Binding an exposed strand edge on ribose-5-phosphate isomerase B

The site considered here on ribose-5-phosphate isomerase B poses a problem of mixed chemistry. A strand edge offers backbone hydrogen bonds, a nearby loop presents an aromatic ring, and acidic and basic side chains lie interspersed around them. A binder must cover the nonpolar surface while compensating the polar groups for the water they lose. All structures described here are computed, and every effect on binding is a prediction drawn from them rather than a measurement.

Target sequence: MIALGADHGGYALKEAIKHYLDAEKTAYKDFGTFDENSVDYAPIAAQVAHFVADGGAELGILCCGTGIGMSMAANKVKGIRAAVCANAYCAEITRHHNNANILCLGGRVISEEQAVEFAKLFLNAPFDGGRHQRRVDEITKIEQGEL

Starting sequence of the 94-residue minibinder: MSYKISFKTSKELIEYFRNFVKNDAPELSKGSEEFKFSLKEEESIEEINEKLKELAKKIKELAEKNTDFIAQPSIDRVGDNKLELEVILIKKKQ

The two are predicted to dock like this:
Amino acid sequence: MIALGADHGGYALKEAIKHYLDAEKTAYKDFGTFDENSVDYAPIAAQVAHFVADGGAELGILCCGTGIGMSMAANKVKGIRAAVCANAYCAEITRHHNNANILCLGGRVISEEQAVEFAKLFLNAPFDGGRHQRRVDEITKIEQGEL
Amino acid sequence: MSYKISFKTSKELIEYFRNFVKNDAPELSKGSEEFKFSLKEEESIEEINEKLKELAKKIKELAEKNTDFIAQPSIDRVGDNKLELEVILIKKKQ
């Protein structure tokens, strides 16, 4: 199960990724938006982030104009590690090293083809654990007010 | 709590939603509720998806204009060629 969301600036990227997931027959939950009319990104980010944090989806993908607003909003939800990625290396390595559970993409930054490529890399890469787990635990301590 | 509803056309679903909120679920003013809508037809997943997007937009508009709720629709892939429209209703704040 993959959670999807976008504002109007990321709509085309989300629909391209959704088309890829349909071809792969991957289960998903698409929280919108459903056309290119202007909408606020933060409520959509919150819906996806809460669904991932509550265990409804393993991973999420959020798209807006740059991906940055989506990541800022999603990262306010406990247990979420949302990563803005503008290249293939980051989209893959953030899974391996950061245990990112939400990928954030920008419709003004990357193409639809790149969005599908980055989503594929993100969704198929495992978390490496080991020393990386210790560093992720420090992010959790900050979230809990313990660091 | 969620409600699962199946319809032949999007017009029937919109009429059901409008009537349900106004007549059959006055208690929705107290919190969020889930409504699940399923369209099972021999159509391509692309055709079903376009119908569900249009329906999601209409439900969101109708809830905003006619009820104390904000509708949060989602379009879910739940099987090989099966999409569902889920709608969560959240009471508007002041």
């Amino acid at each position: 199960m993959i959670a999807l969301g976008a504002d109007h600036g990321g709509y085309a990227l989300k629909e391209a990724i959704k088309h890829y997931l349909d071809a792969e027959k991957t289960a998903y939950k698409d929280f919108g938006t459903f056309d290119e009319n202007s909408v606020d990104y933060a409520p959509i980010a919150a819906q996806v982030a809460h669904f991932v944090a509550d265990g409804g989806a393993e991973l999420g993908i959020l798209c807006c104009g740059t991906g940055i607003g989506m990541s800022m909003a999603a990262n306010k939800v406990k247990g979420i590690r949302a990563a803005v990625c503008a290249n293939a290396y980051c989209a893959e390595i953030t899974r391996h090293h950061n245990n990112a559970n939400i990928l954030c993409l920008g419709g003004r930054v990357i193409s639809e083809e790149q969005a599908v490529e980055f989503a594929k890399l993100f969704l198929n890469a495992p978390f490496d654990g080991g020393r990386h787990q210790r560093r992720v635990d420090e992010i959790t301590k900050i979230e809990q007010g313990e660091l | 709590m969620s409600y699962k509803i199946s319809f032949k056309t999007s017009k029937e679903l919109i009429e059901y939603f409008r009537n349900f909120v106004k007549n059959d679920a006055p208690e929705l003013s107290k919190g969020s509720e889930e409504f699940k809508f399923s369209l099972k037809e021999e159509e391509s997943i692309e055709e079903i998806n376009e119908k569900l997007k249009e329906l999601a937009k209409k439900i969101k508009e109708l809830a905003e204009k006619n009820t104390d709720f904000i509708a949060q629709p989602s379009i879910d892939r739940v099987g090989d060629n099966k999409l569902e429209l889920e709608v969560i209703l959240i009471k508007k704040k002041q």

Initially, the binder's third strand pairs with the target's backbone at Tyr28 and Asp30, while its second helix faces target Tyr11, Glu15, Lys18, Phe34 and Asp35. Each design makes one edit to the best design so far.

1. The edit I75M alters the binder's third strand, where Ile75 rests against target Phe34 and shares a backbone hydrogen bond with target Asp30. Carrying I75M, the binder is predicted to attach far less firmly than the starting design, and the edit is dropped. Met75 keeps these contacts, and binder Arg77 gains contact with target Asp22, so the contacts do not explain the loss. Flexible methionine may brace the strand less well than β-branched isoleucine.

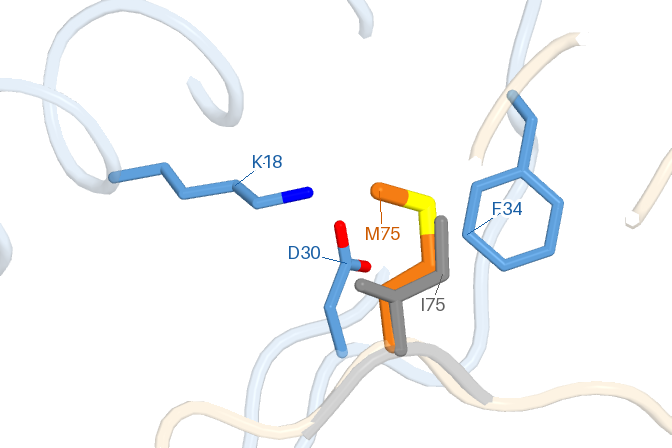
I75M is shown with target Lys18, Asp30 and Phe34, with the old side chain in gray, the new one in orange and target residues in blue. Dashes in these pictures mark polar contacts in a single prediction; some don't hold up in repeat predictions, and the text doesn't count them.

2. I75Y replaces the same isoleucine, beside target Asp30 and Phe34, with an aromatic residue. Where this edit is made, predicted affinity falls steeply, so isoleucine stays. Tyr75 preserves the backbone bond and touches target Lys18, Asp30 and Phe34, but binder Asn49 loses its hydrogen bond to Lys18. The ring probably crowds a space suited to something smaller.

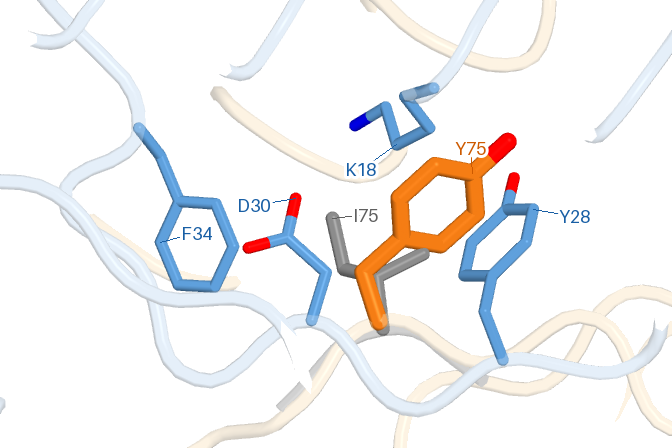
I75Y is shown with target Lys18, Tyr28, Asp30 and Phe34.

3. I75R puts a long, positively charged side chain where Ile75 meets target Phe34. This variant is predicted to engage the target far less strongly than the starting design and is discarded. The modelled complex has no reliable arrangement, so new contacts cannot be assigned. Burying a positive charge near target Lys18 would plausibly be costly.

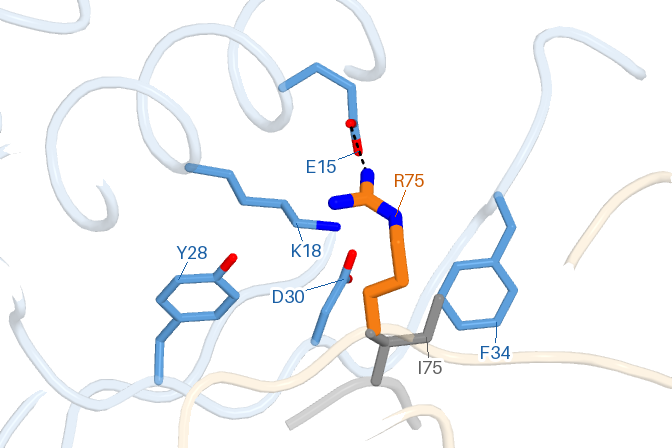
I75R is shown with target Glu15, Lys18, Tyr28, Asp30 and Phe34.

4. Consider N49D, in the binder's second helix, where Asn49 hydrogen-bonds to target Lys18. Relative to the starting design, predicted affinity is raised, and this becomes the best design so far. Asp49 has nearly the same shape as asparagine, but its charge allows a salt bridge with Lys18. That attraction appears to outweigh repulsion from nearby target Glu15.

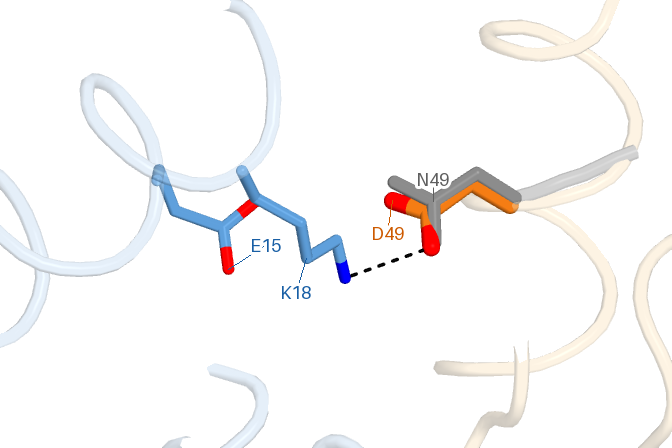
N49D is shown with target Glu15 and Lys18.

5. S44T adds a methyl group to Ser44, a binder loop residue with no persistent target contact. Following S44T, the binder is expected to bind more weakly than with N49D alone, and serine is retained. Thr44 also stays clear of the target, leaving the result unexplained by contacts, although branching might restrict the loop unfavorably.

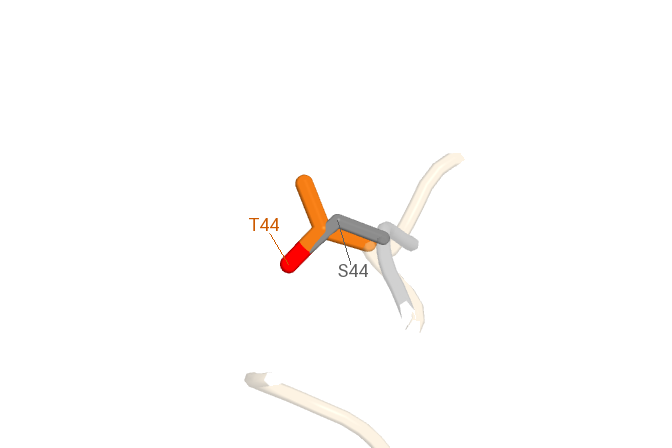
S44T is shown, with no target residue close enough to draw.

6. R77I changes the binder's third strand, where Arg77 forms a salt bridge with target Asp22, lies against Lys25 and Tyr28, and pairs with the Tyr28 backbone. Carrying R77I, the binder is predicted to attach much less firmly, and the edit is set aside. Ile77 keeps the backbone bond and touches target Ala27 and Tyr28, but no longer reaches Asp22 or Lys25. Binder Lys57 and Ser74 gain contact with target Phe34 and Phe31, respectively. This added packing seems a poor substitute for the salt bridge.

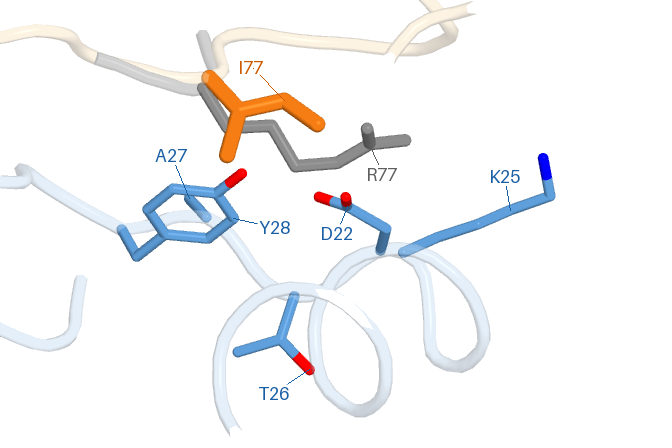
R77I is shown with target Asp22, Lys25, Thr26, Ala27 and Tyr28.

7. R77K exchanges the same arginine, the partner of target Asp22, Lys25 and Tyr28, for another basic residue. Where R77K is made, computed affinity declines, so arginine remains. Lys77 retains the salt bridge and the Tyr28 contacts and hydrogen-bonds to the Asp22 backbone. However, it does not touch Lys25, and binder Ile45 loses contact with Asp22. Since the penalty is smaller than with isoleucine, charge probably supplies part of arginine's value, and its reach and broad guanidinium group the rest.

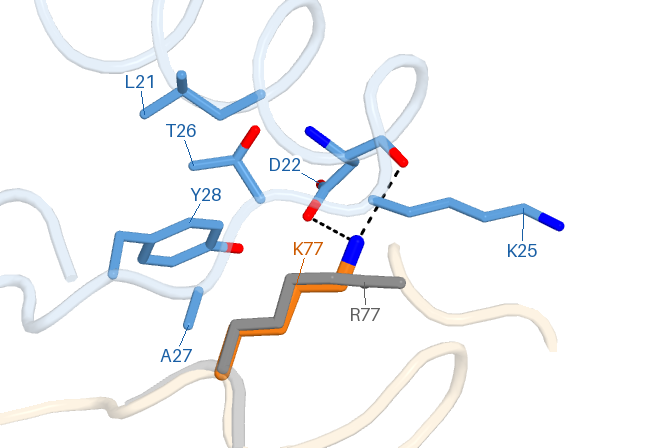
R77K is shown with target Leu21, Asp22, Lys25, Thr26, Ala27 and Tyr28.

8. P73Y replaces Pro73, which sits in the binder's third strand against target Phe34. The variant is predicted to engage the target less strongly than the best design so far and is not kept. Tyr73 still meets Phe34, and binder Ser74 gains contact with target Phe31, so no lost contact accounts for the result. Proline's compact ring may help by restraining the local backbone.

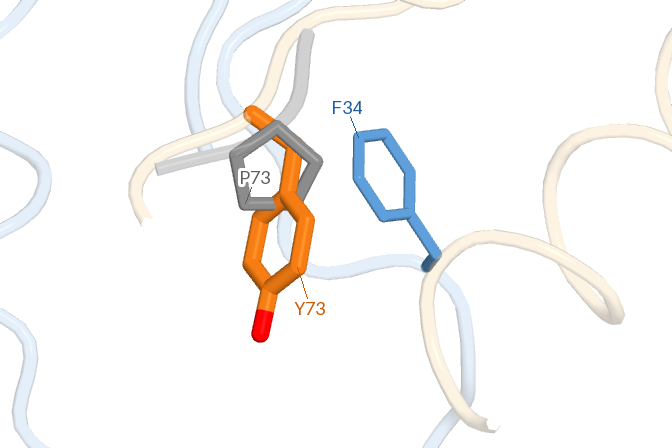
P73Y is shown with target Phe34.

9. Consider I75Y again, now alongside binder Asp49, replacing the isoleucine that adjoins target Asp30 and Phe34. Relative to the best design so far, predicted affinity is greatly lowered, and the edit is again dropped. Tyr75 keeps the backbone pairing, contacts target Lys18, Asp30 and Phe34, and now hydrogen-bonds to Lys18, while binder Ser74 touches target Phe31. Additional contacts apparently cannot offset a poor steric fit.

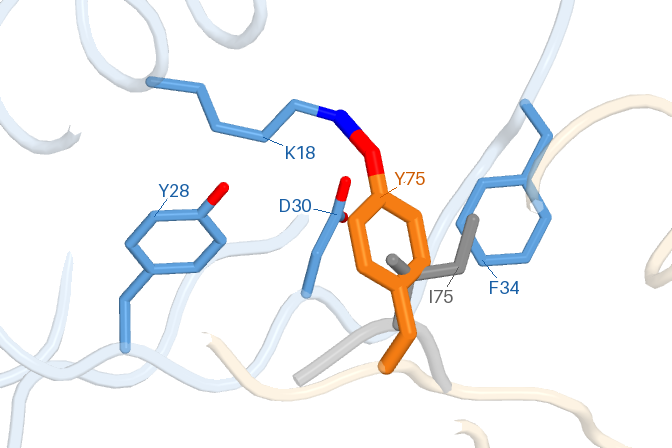
I75Y is shown with target Lys18, Tyr28, Asp30 and Phe34.

10. S10A removes the hydroxyl from Ser10, in the binder's first helix, which has no lasting contact with the target. Following S10A, the binder is predicted to bind more strongly, making S10A+N49D the best design so far. Ala10 has no lasting target contact either, so any benefit is presumably indirect. Alanine favors helices more than serine does and may stabilize the fold.

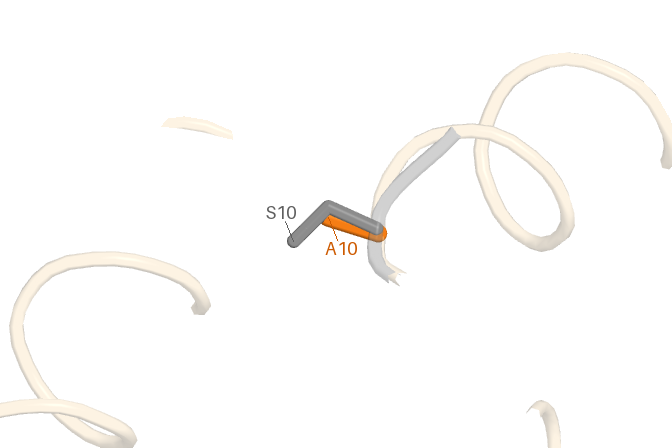
S10A is shown, with no target residue near enough to draw.

11. Q72L makes a polar position in the binder's third strand nonpolar, where Gln72 lies against target Gln47. Carrying Q72L, the binder is expected to attach less firmly, and glutamine stays. Leu72 only grazes Gln47. A shorter, hydrophobic side chain is likely a poorer partner for that amide.

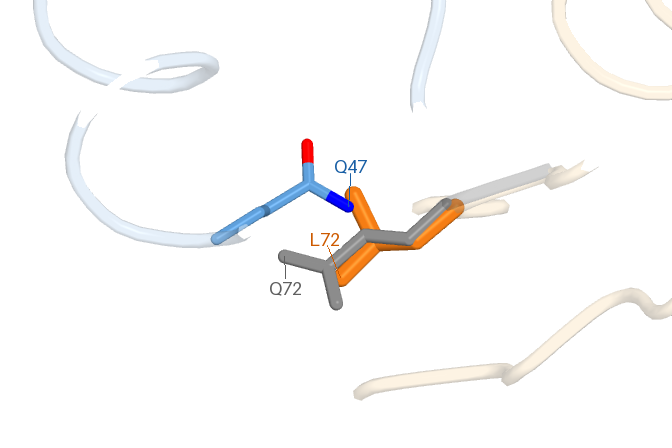
Q72L is shown with target Gln47.

12. Q72E turns the amide of the same glutamine, next to target Gln47, into a carboxylate. Where this edit is made, predicted affinity is essentially preserved, and the best design so far is unchanged. Glu72 maintains the contact with Gln47. Taken with leucine, this suggests that length and polarity matter more here than charge.

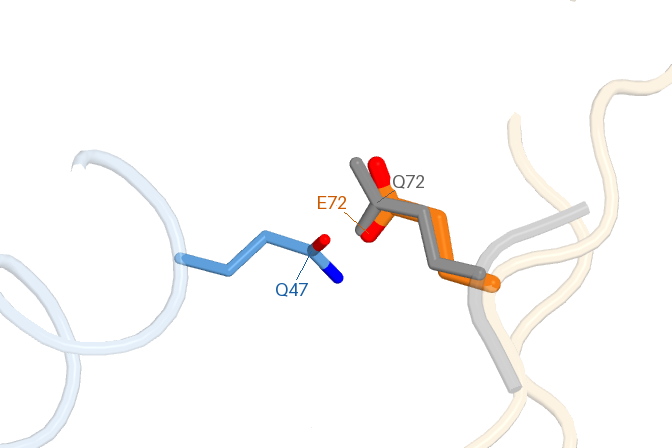
Q72E is shown with target Gln47.

13. D76V replaces Asp76, a residue of the binder's third strand that lies against target Lys29 and forms a salt bridge with it. The variant is modelled to engage the target less strongly than the best design so far and is rejected. Val76 still touches Lys29 but cannot pair with its charge. Binder Ser74 also loses its hydrogen bond to Lys29, while gaining contact with target Phe31. Valine's preference for strands apparently does not repay these polar losses.

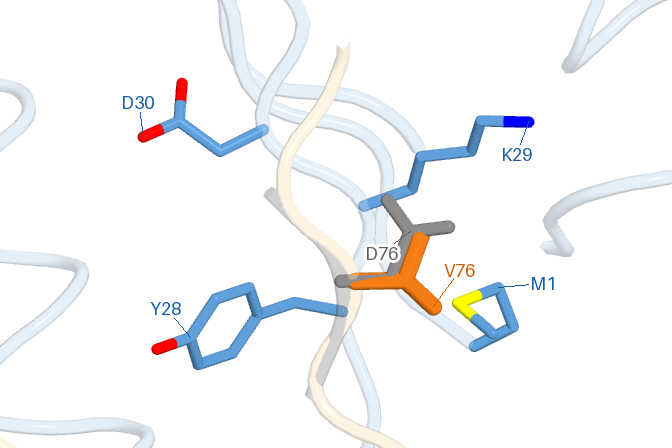
D76V is shown with target Met1, Tyr28, Lys29 and Asp30.

14. Consider I75A, which trims the binder isoleucine resting on target Phe34 to a methyl side chain. Relative to the best design so far, computed affinity is sharply lowered, and Ile75 is retained. Ala75 holds the backbone bond to target Asp30 but no longer reaches Phe34, although binder Ser74 gains contact with target Phe31. With smaller, larger, charged and more flexible replacements all disfavored, the position seems to depend on isoleucine's particular size and shape.

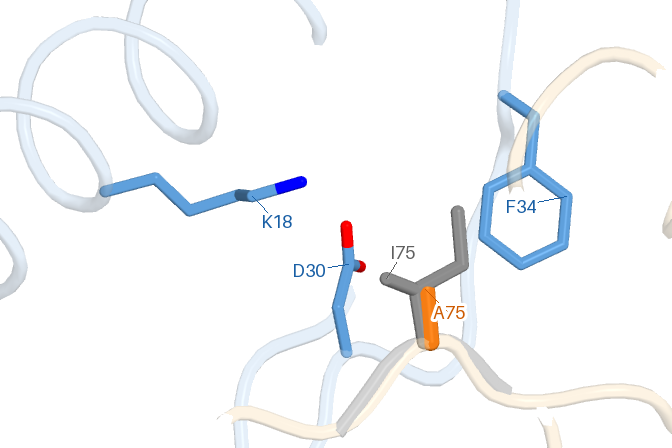
I75A is shown with target Lys18, Asp30 and Phe34.

15. L55A shortens Leu55, which belongs to the binder's second helix but makes no sustained target contact. Following L55A, the binder is predicted to bind about as strongly as before, and the edit is not carried forward. Ala55 likewise stays out of the interface, and its compatibility with helices may explain the tolerance.

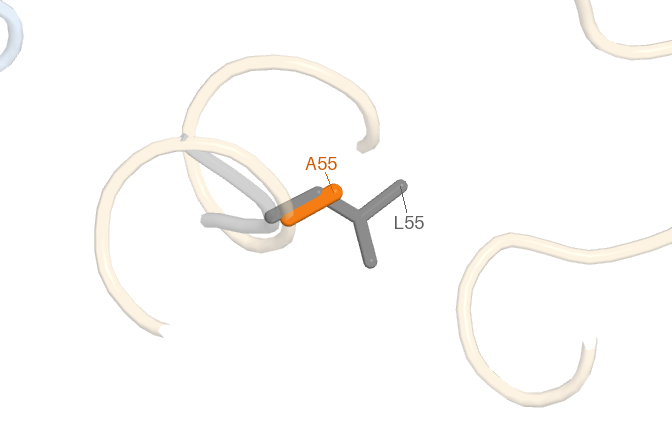
L55A is shown, with no target residue close enough to draw.

16. K53F places an aromatic ring in the binder's second helix. Lys53 hydrogen-bonds to target Tyr11, forms a salt bridge with Glu15 and leans on Phe34, while lying near the like charge of target Lys18. Carrying K53F, the binder is predicted to attach far less firmly, so lysine stays. No dependable bound geometry emerges from which to read new contacts. The likely cause is that phenylalanine lacks the amino group needed to satisfy Tyr11 and Glu15.

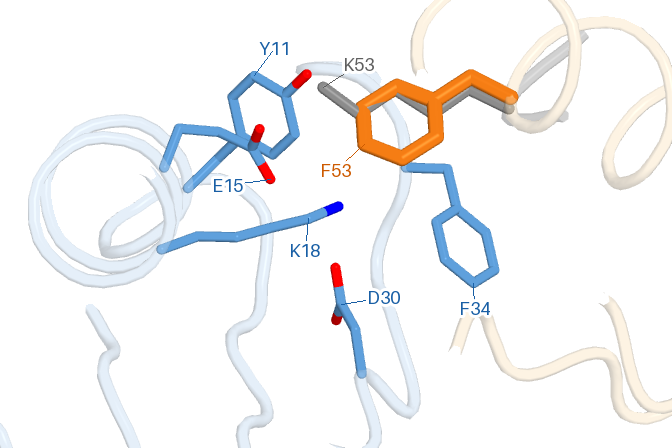
K53F is shown with target Tyr11, Glu15, Lys18, Asp30 and Phe34.

17. K57Y lies one helical turn farther along, where binder Lys57 forms a salt bridge with target Asp35. Where this edit is made, predicted affinity is roughly preserved, and it is not adopted. Tyr57 hydrogen-bonds to target Thr33 and Asp35 and to the backbone of Phe34 and Asp35, and it rests against both of the latter residues. These gains may simply balance the loss of the salt bridge and of the contact between binder Asp80 and target Lys25.

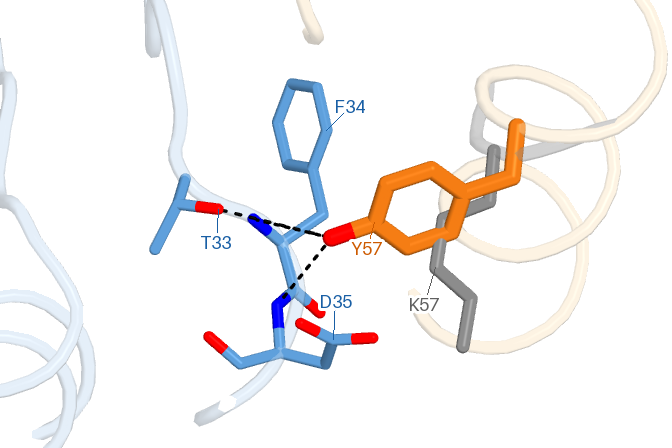
K57Y is shown with target Thr33, Phe34 and Asp35.

The best design overall is S10A+N49D. It is predicted to bind far more strongly than the starting design, and its interface is modelled with confidence.

Final sequence: MSYKISFKTAKELIEYFRNFVKNDAPELSKGSEEFKFSLKEEESIEEIDEKLKELAKKIKELAEKNTDFIAQPSIDRVGDNKLELEVILIKKKQ

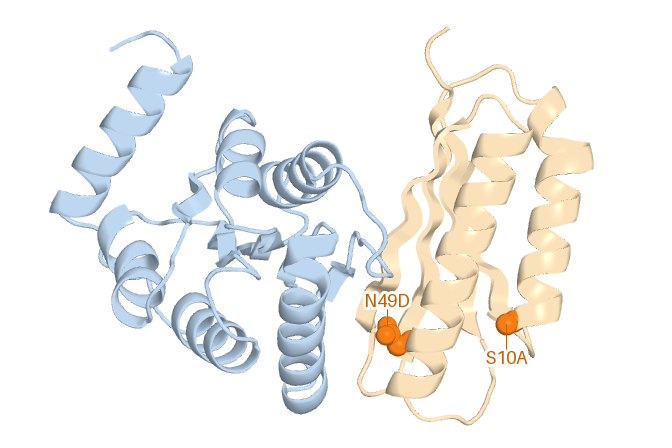
The whole final complex is shown with the target in pale blue, the binder in pale orange and the side chains changed by S10A+N49D as orange spheres.

The predictions favor a binder that pairs its strand with the backbone of target Tyr28 and Asp30 and surrounds target Phe34 with closely fitting aliphatic groups. Binder Ile75 is preferred over every replacement tried, and Pro73 over tyrosine, with Ala56 and Lys53 completing the enclosure.

Around this center, the predictions favor complementary charges: binder Asp49 for target Lys18, Lys53 for target Glu15, Asp76 for target Lys29, and Arg77, in preference to lysine, for target Asp22. Binder Glu86 also pairs with Lys29, though its contribution is untested. The binder's periphery is more permissive, accepting glutamine or glutamate at position 72 and lysine or tyrosine at 57. Away from the interface, alanine is favored over serine at 10, and serine over threonine at 44. The changes to avoid are reshaping Ile75 and placing hydrophobic residues at the polar positions 53, 72, 76 and 77, since predicted binding suffers even when new contacts appear.